Side-chain replacements in a nanobody designed against PCu(A)C

The target is the copper chaperone PCu(A)C from a Moraxellaceae bacterium.

Target sequence: MTGGMMGFKRGMWMLVMLLPLSVQAAGNDVPPVQVMSAWVPEPPSVSRNAAAYVTVLGGGQNDILLGATSPVAEVVELHETSVAGGVLRMRPVATLPVSARQRIEFSPGGLHFMLINLSKPLRVGEKVPLELRFEKSGRIRTEAEVRSLPPAPAAGAEDMHHHSHH

Starting nanobody, numbered sequentially along the chain: EVQLVESGGGLVQAGGSLRLFCAASGFDVVLDFMAWLRQAPGKRREWVALITDVGMIIYADSVKDRFTISRDNAKNTVSLQMNSLKPEDTAIYFCARAKGDEVILWGQGTQVTVSS

Predicted structure:
């Protein structure tokens, strides 16, 4: 009667199958926010800062603008400026809610980006890269055209509409 | 020495115009927020017009389309063109240097009186 000890040490090698962890891509199944009509008024040549304006069009769901960056500036901040009832209010805006299909136009008497500590002068006709970060829509890149500032508004700024025809 | 000196105030009939000037010394107006504020008798001082270090221009609603702020970087001056003046525009007008929405330097003011 021979004890069968010889077979058990033949190296029963168990291959551990590492199952790949499936990362479910959380696809955005609704239209994202759109960023359009981006522009920068040419700053004074001695300025280390610039303003930037965009139009934000909400997508298929509520979203939040969390911030922005540009390679031409150390910091990009969202600001709001108004004069109401003789009171000037200027404040940084940490985040901006964007309702579904909401249109938000940036303007000097409203919302704007401040491009703080420019790495180089900005000149008319240059394109300034701008990347906006949204909670749902993610990172949206646009280019802001540097434009000459129009002259300061004169009395009767409404006269511009006198010459508008189709 | 750092200072602001206003000029150009006076008496004008309703519907008339005035141009205010502000001469700055000791700093460059192009590098700062420059503003006009006004104070009517018995009222608090109110913001009228602002031009920022990046060239943004903001007006109070009460003066929009009638007043124009501008600056002359070569002369280191800020101007306020006031058209279609009303009795309600009667006030002492102050040139101001600001940091954000906080005034950090005042001129002495110039009187504007609009008679009916």
């Amino acid at each position: 009667m021979t004890g069968g000890m010889m077979g058990f040490k033949r190296g029963m090698w168990m291959l551990v199958m590492l199952l790949p962890l499936s990362v479910q891509a959380a696809g955005n199944d609704v239209p994202p926010v759109q960023v359009m009509s981006a522009w920068v008024p040419e700053p004074p040549s001695v300025s280390r800062n610039a303003a930037a304006y965009v139009t934000v069009l909400g997508g298929g769901q509520n979203d939040i603008l969390l911030g922005a960056t540009s390679p031409v500036a150390e910091v990009v901040e969202l600001h709001e400026t108004s004069v109401a009832g003789g009171v000037l209010r200027m404040r940084p805006v940490a985040t901006l809610p964007v309702s579904a299909r909401q249109r938000i136009e940036f303007s000097p008497g409203g919302l704007h980006f401040m491009l703080i500590n420019l790495s180089k002068p900005l000149r008319v006709g240059e394109k300034v890269p701008l990347e906006l970060r949204f909670e749902k829509s993610g990172r949206i890149r646009t280019e802001a055209e540097v434009r000459s500032l129009p002259p300061a508004p004169a009395a009767g700024a409404e006269d511009m509409h006198h010459h508008s025809h189709h | 020495e750092v200072q602001l000196v206003e000029s150009g105030g006076g008496l004008v009939q309703a519907g008339g115009s005035l141009r205010l000037f502000c001469a700055a010394s000791g700093f460059d107006v192009v590098l700062d927020f420059m503003a006009w504020l006004r104070q009517a008798p018995g009222k608090r001082r109110e913001w009228v017009a602002l031009i920022t270090d990046v060239g943004m221009i903001i007006y109070a609603d009460s003066v929009k389309d009638r007043f124009t702020i501008s600056r002359d970087n070569a002369k280191n001056t800020v101007s306020l063109q006031m058209n279609s003046l009303k009795p309600e525009d009667t006030a002492i007008y102050f040139c101001a240097r600001a940091k954000g929405d906080e005034v950090i330097l005042w001129g002495q003011g110039t009187q504007v009186t609009v008679s009916s």

Every structure and binding effect described here is a computed prediction, not a measurement.

The first candidate makes two replacements in the starting binder, F33R in CDR1 and M56L in CDR2. Phe33 rests on the target's Met90, and Met56 on its Ala51 and His112. Together, the replacements are predicted to hurt binding badly. The model gives no reliable placement for this binder, so there are no new contacts to read. A charge beside Met90 or a branched side chain at 56 could each be responsible. The starting design remains the reference, the best so far and the basis for the next candidate.

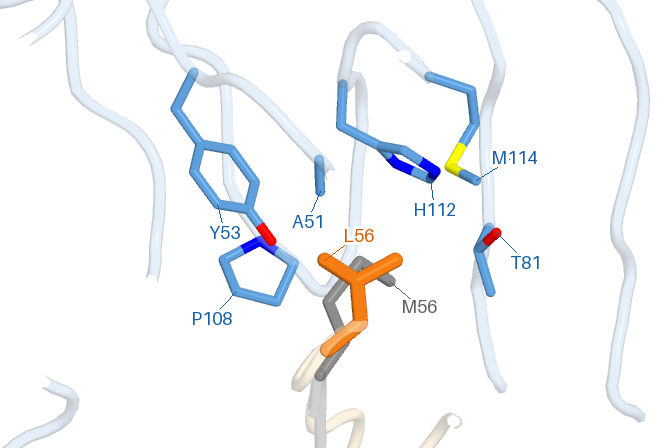
M56L near target Ala51, His112 and Met114, with the old side chain gray, the new one orange and target residues blue. Dashes in these pictures mark polar contacts in a single prediction; the discussion ignores those that don't recur across predictions.

Next come F33Y and G55Q. Phe33 lies on target Met90, while Gly55, in CDR2, only grazes target Pro44 and Leu149. The predicted consequence is that binding improves. Tyr33 keeps a ring on Met90, and Gln55 packs against Pro44 and Leu149. The binder's Asp53 gains a backbone hydrogen bond to target Ser47, and its Val54 takes over from Met56 on target Ala51. Glutamine plausibly fills space that glycine leaves empty, though the credit cannot be divided. Both replacements enter the reference.

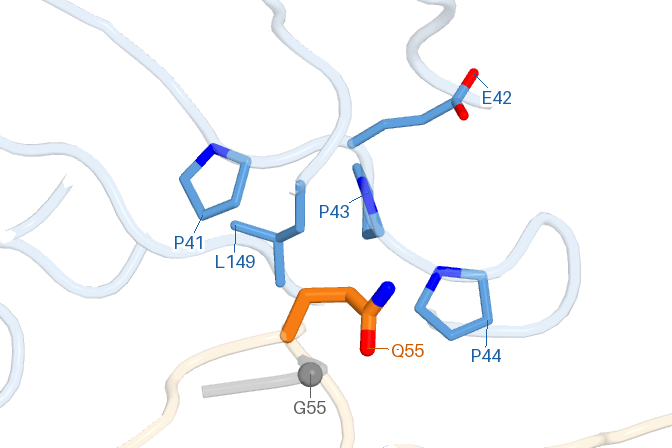
G55Q beside target Pro41, Pro44 and Leu149.

V54M changes a CDR2 valine that sits against target Asn49, Ala50, Ala51 and Met114. By prediction, it probably improves binding. Met54 touches the same residues, and the binder's Met56 regains target Ala51. With the partners at 54 unchanged, the likely explanation is fit: a longer, flexible, unbranched side chain may settle more closely into this mostly nonpolar patch. Met54 is carried forward.

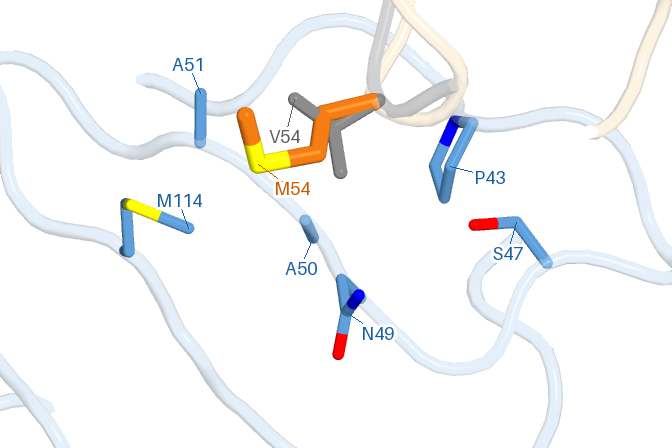
V54M among target Asn49, Ala50, Ala51 and Met114.

Let's talk about Y33V with D53T. Tyr33 covers target Met90, and Asp53, in CDR2, has its backbone hydrogen bond to target Ser47. The pair is predicted to hurt binding severely. Thr53 keeps that bond, but Val33 makes no lasting contact. In CDR3, the binder's Asp101 loses both its packing on target Arg89 and its hydrogen bond to the Met90 backbone. Valine is presumably too short to stand in for the ring, although Thr53 may contribute to the loss. Neither is kept.

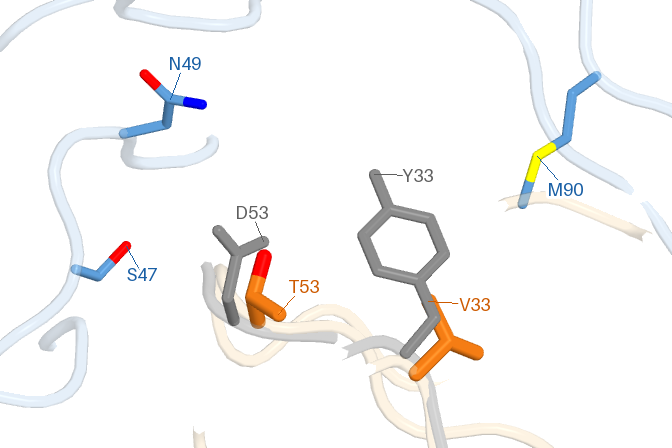
D53T and Y33V with target Ser47, Asn49 and Met90.

The next candidate, M54V with Q55G, restores two starting residues. In the reference, Met54 lies on target Asn49, Ala50, Ala51 and Met114, and Gln55 now leans on Pro41 and Leu149. Computed binding worsens sharply. Val54 misses Ala51, Gly55 merely brushes Pro44, and the binder's Asp101 leaves target Arg89. This suggests that CDR2 needs side chains long enough to fill the space here, and the reference stands.

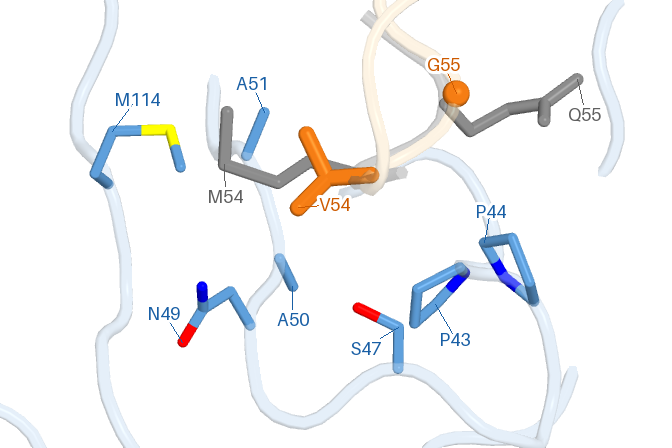
M54V and Q55G near target Pro44, Asn49, Ala51 and Met114.

Now take V30T with D53T. Val30, in CDR1, touches target Pro44, and Asp53 makes the backbone bond to target Ser47. In the model, this pair greatly impairs binding. Thr30 still meets Pro44, but Thr53 is barely in touch with Pro44 and Ser47, and the binder's Asp101 again loses Arg89 and its bond to Met90. D53T is common to two large losses, so its branched side chain may suit this loop poorly, but it is never tested alone. The candidate is set aside.

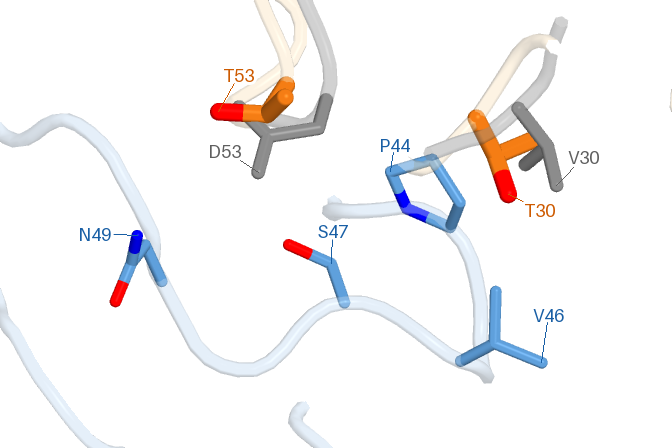
D53T and V30T near target Pro44, Val46, Ser47 and Asn49.

Consider M54I with I58V, both in CDR2. Met54 occupies the target patch from Asn49 to Ala51, along with Met114, while Ile58 contacts target Thr81, Pro108 and Gly109. The replacements are expected to hurt binding. Ile54 keeps all of methionine's partners, but the shorter Val58 loses Pro108, and the binder's Met56 trades target Ala51 for Thr81. Either branching at 54 or lost reach at 58 could loosen the fit. The reference is unchanged.

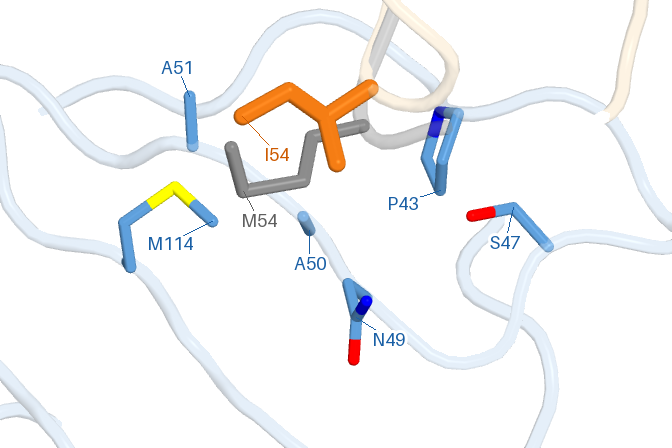
M54I among target Asn49, Ala50, Ala51 and Met114.

With Y33T, only the ring lying on target Met90 is replaced. Here, modelled binding worsens. Thr33 finds no stable partner, and the binder's Asp101 loses its Arg89 contact and its hydrogen bond to the Met90 backbone. Because the replacement comes alone, it is good evidence that Tyr33 matters. Aromatic rings pack well against methionine, and this one may also help hold CDR3 in position. Tyr33 stays.

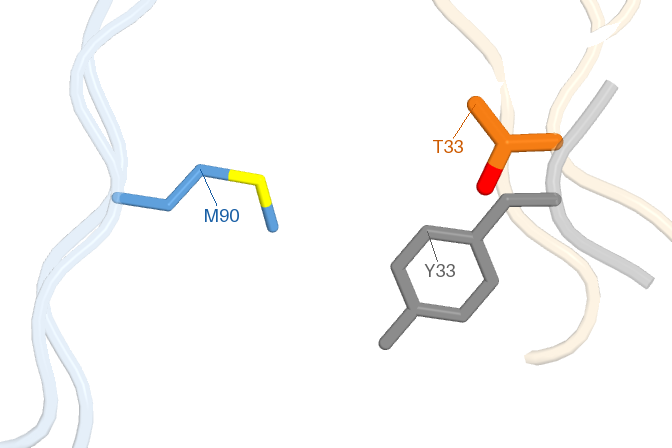
Y33T opposite target Met90.

I58W puts the largest side chain where isoleucine meets target Thr81, Pro108 and Gly109. According to the prediction, it probably impairs binding, and by a wide margin. Trp58 leaves those partners for target Val83 and Leu88, and the whole binder shifts. The ring seems too bulky for the original site, and its new contacts do not make up for the displacement. Ile58 is retained.

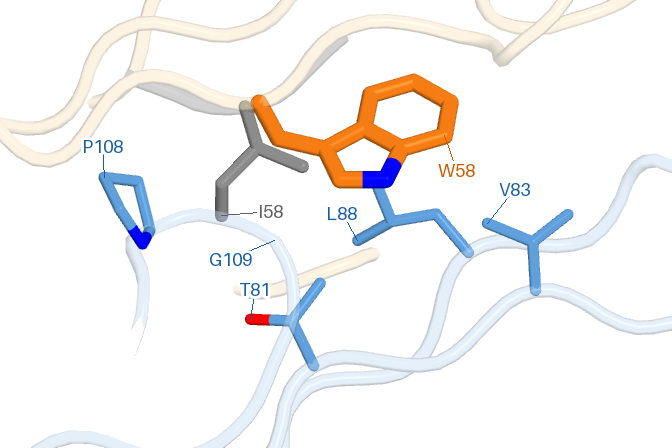
I58W with target Thr81, Val83, Leu88, Pro108 and Gly109.

Let's turn to L31R with D101S. Leu31, in CDR1, touches target Val46, while Asp101 packs on target Leu88 and Arg89 and bonds to the Met90 backbone. The pair is predicted to leave binding about the same. Arg31 still reaches Val46, presumably through its hydrocarbon stem, and Ser101 keeps only Leu88. Unless the replacements offset each other, Asp101's hydrogen bond is dispensable, so its disappearance in other candidates may be a symptom rather than a cause. Neither replacement is adopted.

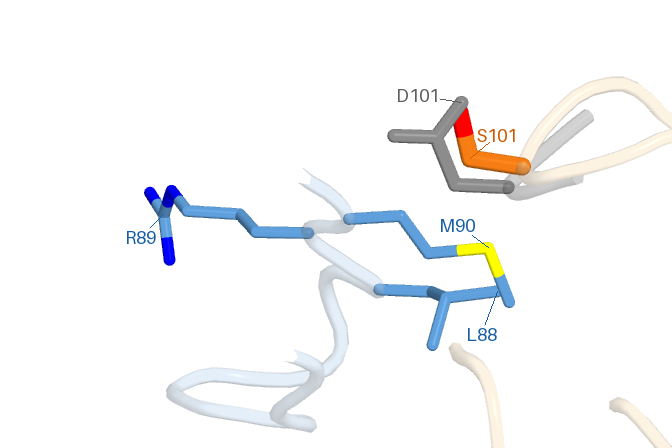
D101S beside target Leu88, Arg89 and Met90.

The following candidate combines Y33P with I57T. Tyr33 rests on target Met90, and Ile57, in CDR2, on target Leu149. The computed result is weaker binding. Pro33 has no persistent contact, Thr57 only skims target Pro108 and Leu149, and the binder's Asp101 again loses Arg89 and the Met90 bond. New contacts from the framework's Ser17 and Arg44 do not compensate. Both replacements give up nonpolar packing, which likely explains the decline, and both are dropped.

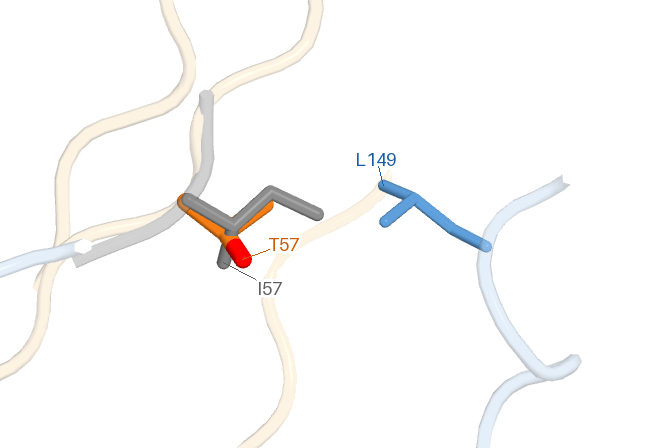
I57T next to target Leu149.

I57W and G100V enlarge two residues: Ile57, which lies on target Leu149, and Gly100 in CDR3, which hardly reaches target Leu88 and Met90. They are predicted to impair binding heavily. Trp57 stays on Leu149 and Val100 meets Met90, but the binder's Ile58 loses target Pro108, and Asp101 loses Arg89 and the Met90 bond. Tryptophan may crowd its neighbor, or the branched valine may restrict CDR3. The reference keeps Ile57 and Gly100.

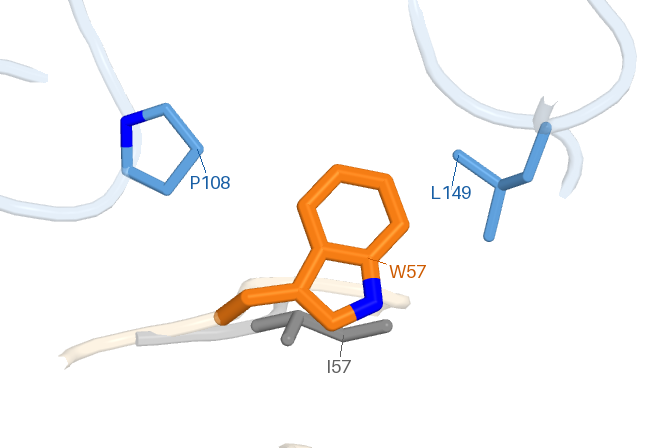
I57W near target Pro108 and Leu149.

Let's look at G100W alone, again replacing the glycine at the fringe of target Leu88 and Met90. It is not expected to change binding appreciably. Trp100 packs on target His79 and Met90, so there is apparently room for a large ring. The added contact may be offset by the loss of glycine's backbone freedom, though the contacts cannot show this. Gly100 remains.

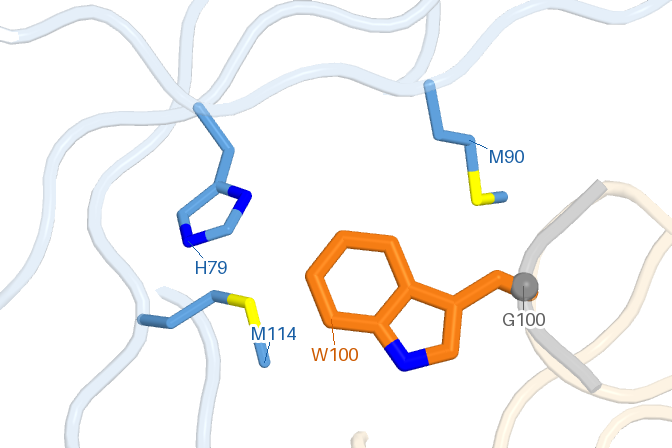
G100W with target His79, Met90 and Met114.

D32N and I57L are both conservative. Asp32, in CDR1, has no consistent contact with the target, and Ile57 packs on target Leu149. With this pair, predicted binding improves. Asn32 still has no regular partner and Leu57 still lies on Leu149, so the contacts do not explain the gain. Leucine's shape may fit better, or removing a negative charge may help indirectly. Both replacements join the reference.

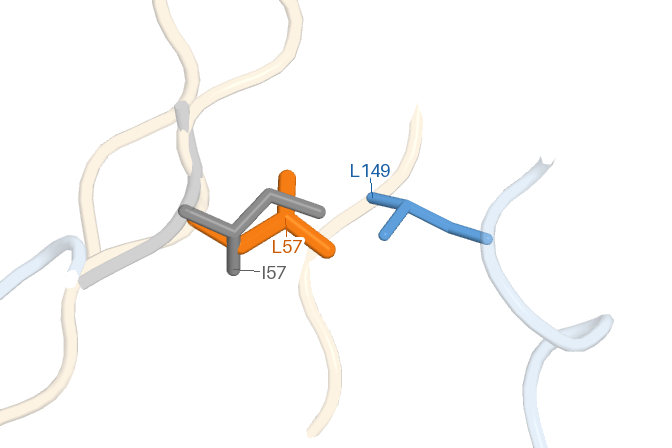
I57L next to target Leu149.

M54V with Q55G is now applied to this updated reference, where Met54 contacts target Asn49, Ala50, Ala51 and Met114, and Gln55 contacts Pro41 and Leu149. The model indicates that it probably impairs binding severely. Val54 again falls short of Ala51, Gly55 scarcely touches the target, and the binder's Leu57 comes away from Leu149. The repeated result supports the inference that these longer side chains help seat CDR2. Met54 and Gln55 stay.

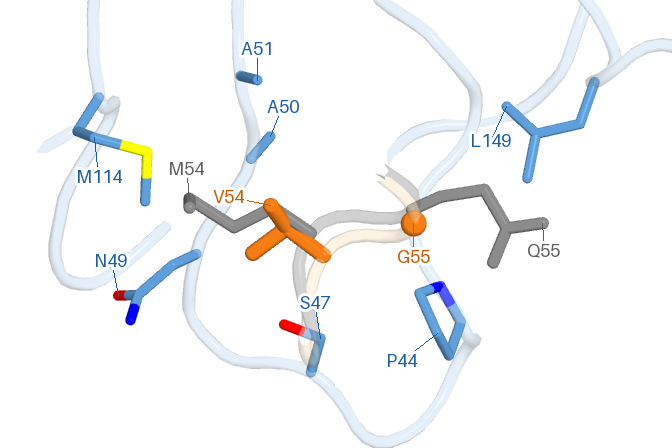
M54V and Q55G near target Pro44, Ala51, Met114 and Leu149.

Let's talk about M54E with G100I. Met54 fills the site at target Asn49, Ala50, Ala51 and Met114, and Gly100 lightly touches target Leu88 and Met90. The pair is predicted to hurt binding greatly. Glu54 forms a hydrogen bond to Asn49 but loses Ala51, Ile100 packs on Met90, and the binder's Asp101 loses Arg89. The new bond may not repay the cost of putting a charge in a largely nonpolar site. Ile100 is also suspect, since it branches close to the backbone as Val100 does. Neither is carried forward.

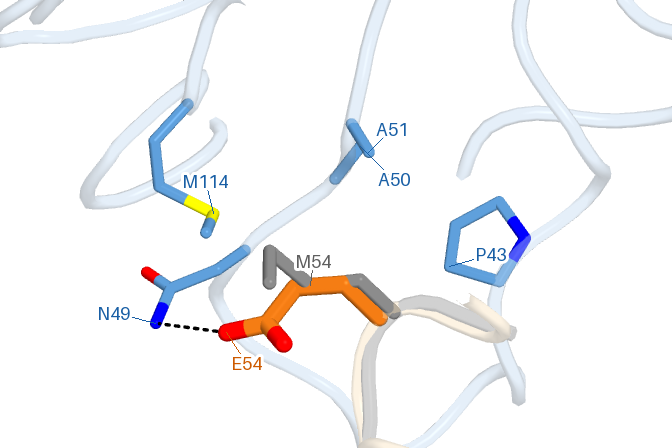
M54E among target Asn49, Ala50, Ala51 and Met114.

G100Y offers a different ring in place of the glycine that grazes target Leu88 and Met90. Computed binding holds roughly level. Tyr100 packs on Met90, much as tryptophan does, suggesting that this position accepts aromatic residues without profiting from them. The reference keeps glycine.

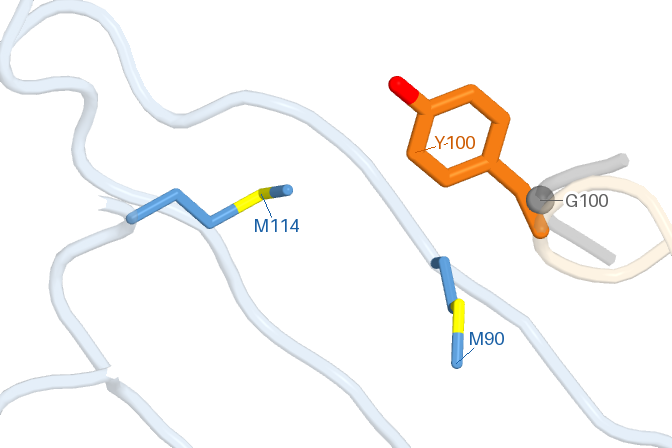
G100Y near target Met90 and Met114.

D53Q lengthens and neutralizes the binder residue that makes the backbone hydrogen bond to target Ser47. By prediction, it probably impairs binding. Gln53 lacks that bond and only brushes target Pro44, Ser47 and Asn49. Aspartate's short, charged side chain may help shape the loop. That would also fit the threonine candidates, one of which keeps the bond and still fares poorly. Asp53 is retained.

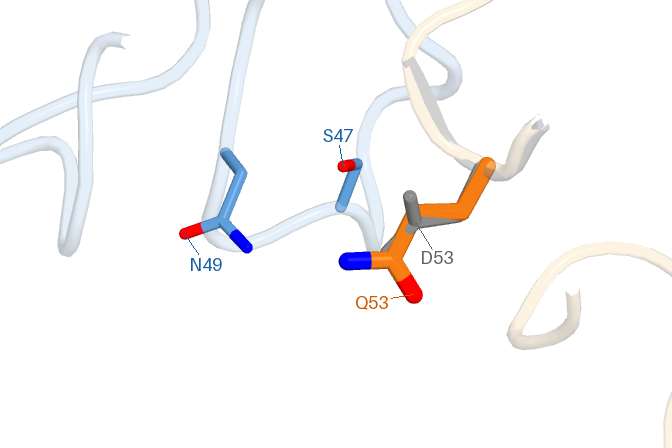
D53Q beside target Ser47 and Asn49.

The best design overall is the standing reference, carrying D32N, F33Y, V54M, G55Q and I57L. Its interface is modelled with confidence, and it is predicted to bind far better than the starting nanobody.

Final sequence: EVQLVESGGGLVQAGGSLRLFCAASGFDVVLNYMAWLRQAPGKRREWVALITDMQMLIYADSVKDRFTISRDNAKNTVSLQMNSLKPEDTAIYFCARAKGDEVILWGQGTQVTVSS

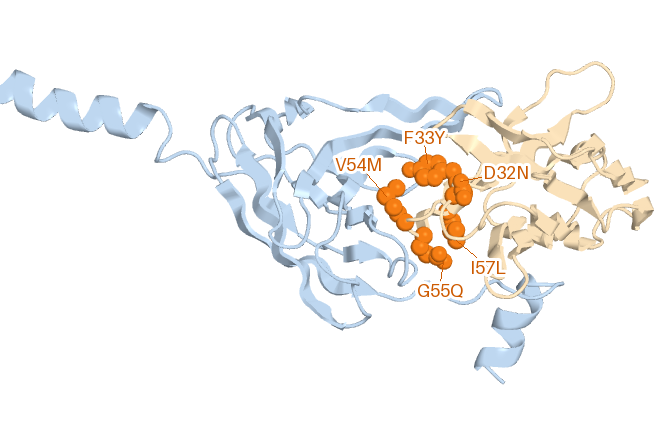
The final complex, with the target pale blue, the binder pale orange and side chains that differ from the start as orange spheres.

For this target, the predictions favor a closely fitted CDR2 supported by an aromatic residue at binder position 33, over target Met90. Within CDR2, they favor aspartate at 53 beside target Ser47, flexible methionine at 54 against Ala50, Ala51 and Met114, and glutamine at 55 reaching Pro41 and Leu149. Medium-sized nonpolar residues suit the rest of the loop, with Met56 on target Ala51 and His112, Leu57 on Leu149, and Ile58 on Thr81 and Pro108. The framework's Trp47, never replaced, adds a backbone hydrogen bond to target Gly86 and packing on Val87 and Leu88. Binder positions 31 and 101 appear more tolerant, and 100 accepts a ring without gain.

The predictions argue against a small side chain at binder position 33, glutamine at 53, tryptophan at 58, and shortening 54 and 55 together. With less certainty, because they are seen only in pairs, they also disfavor arginine at 33, threonine at 53, isoleucine or glutamate at 54, threonine or tryptophan at 57, and valine or isoleucine at 100.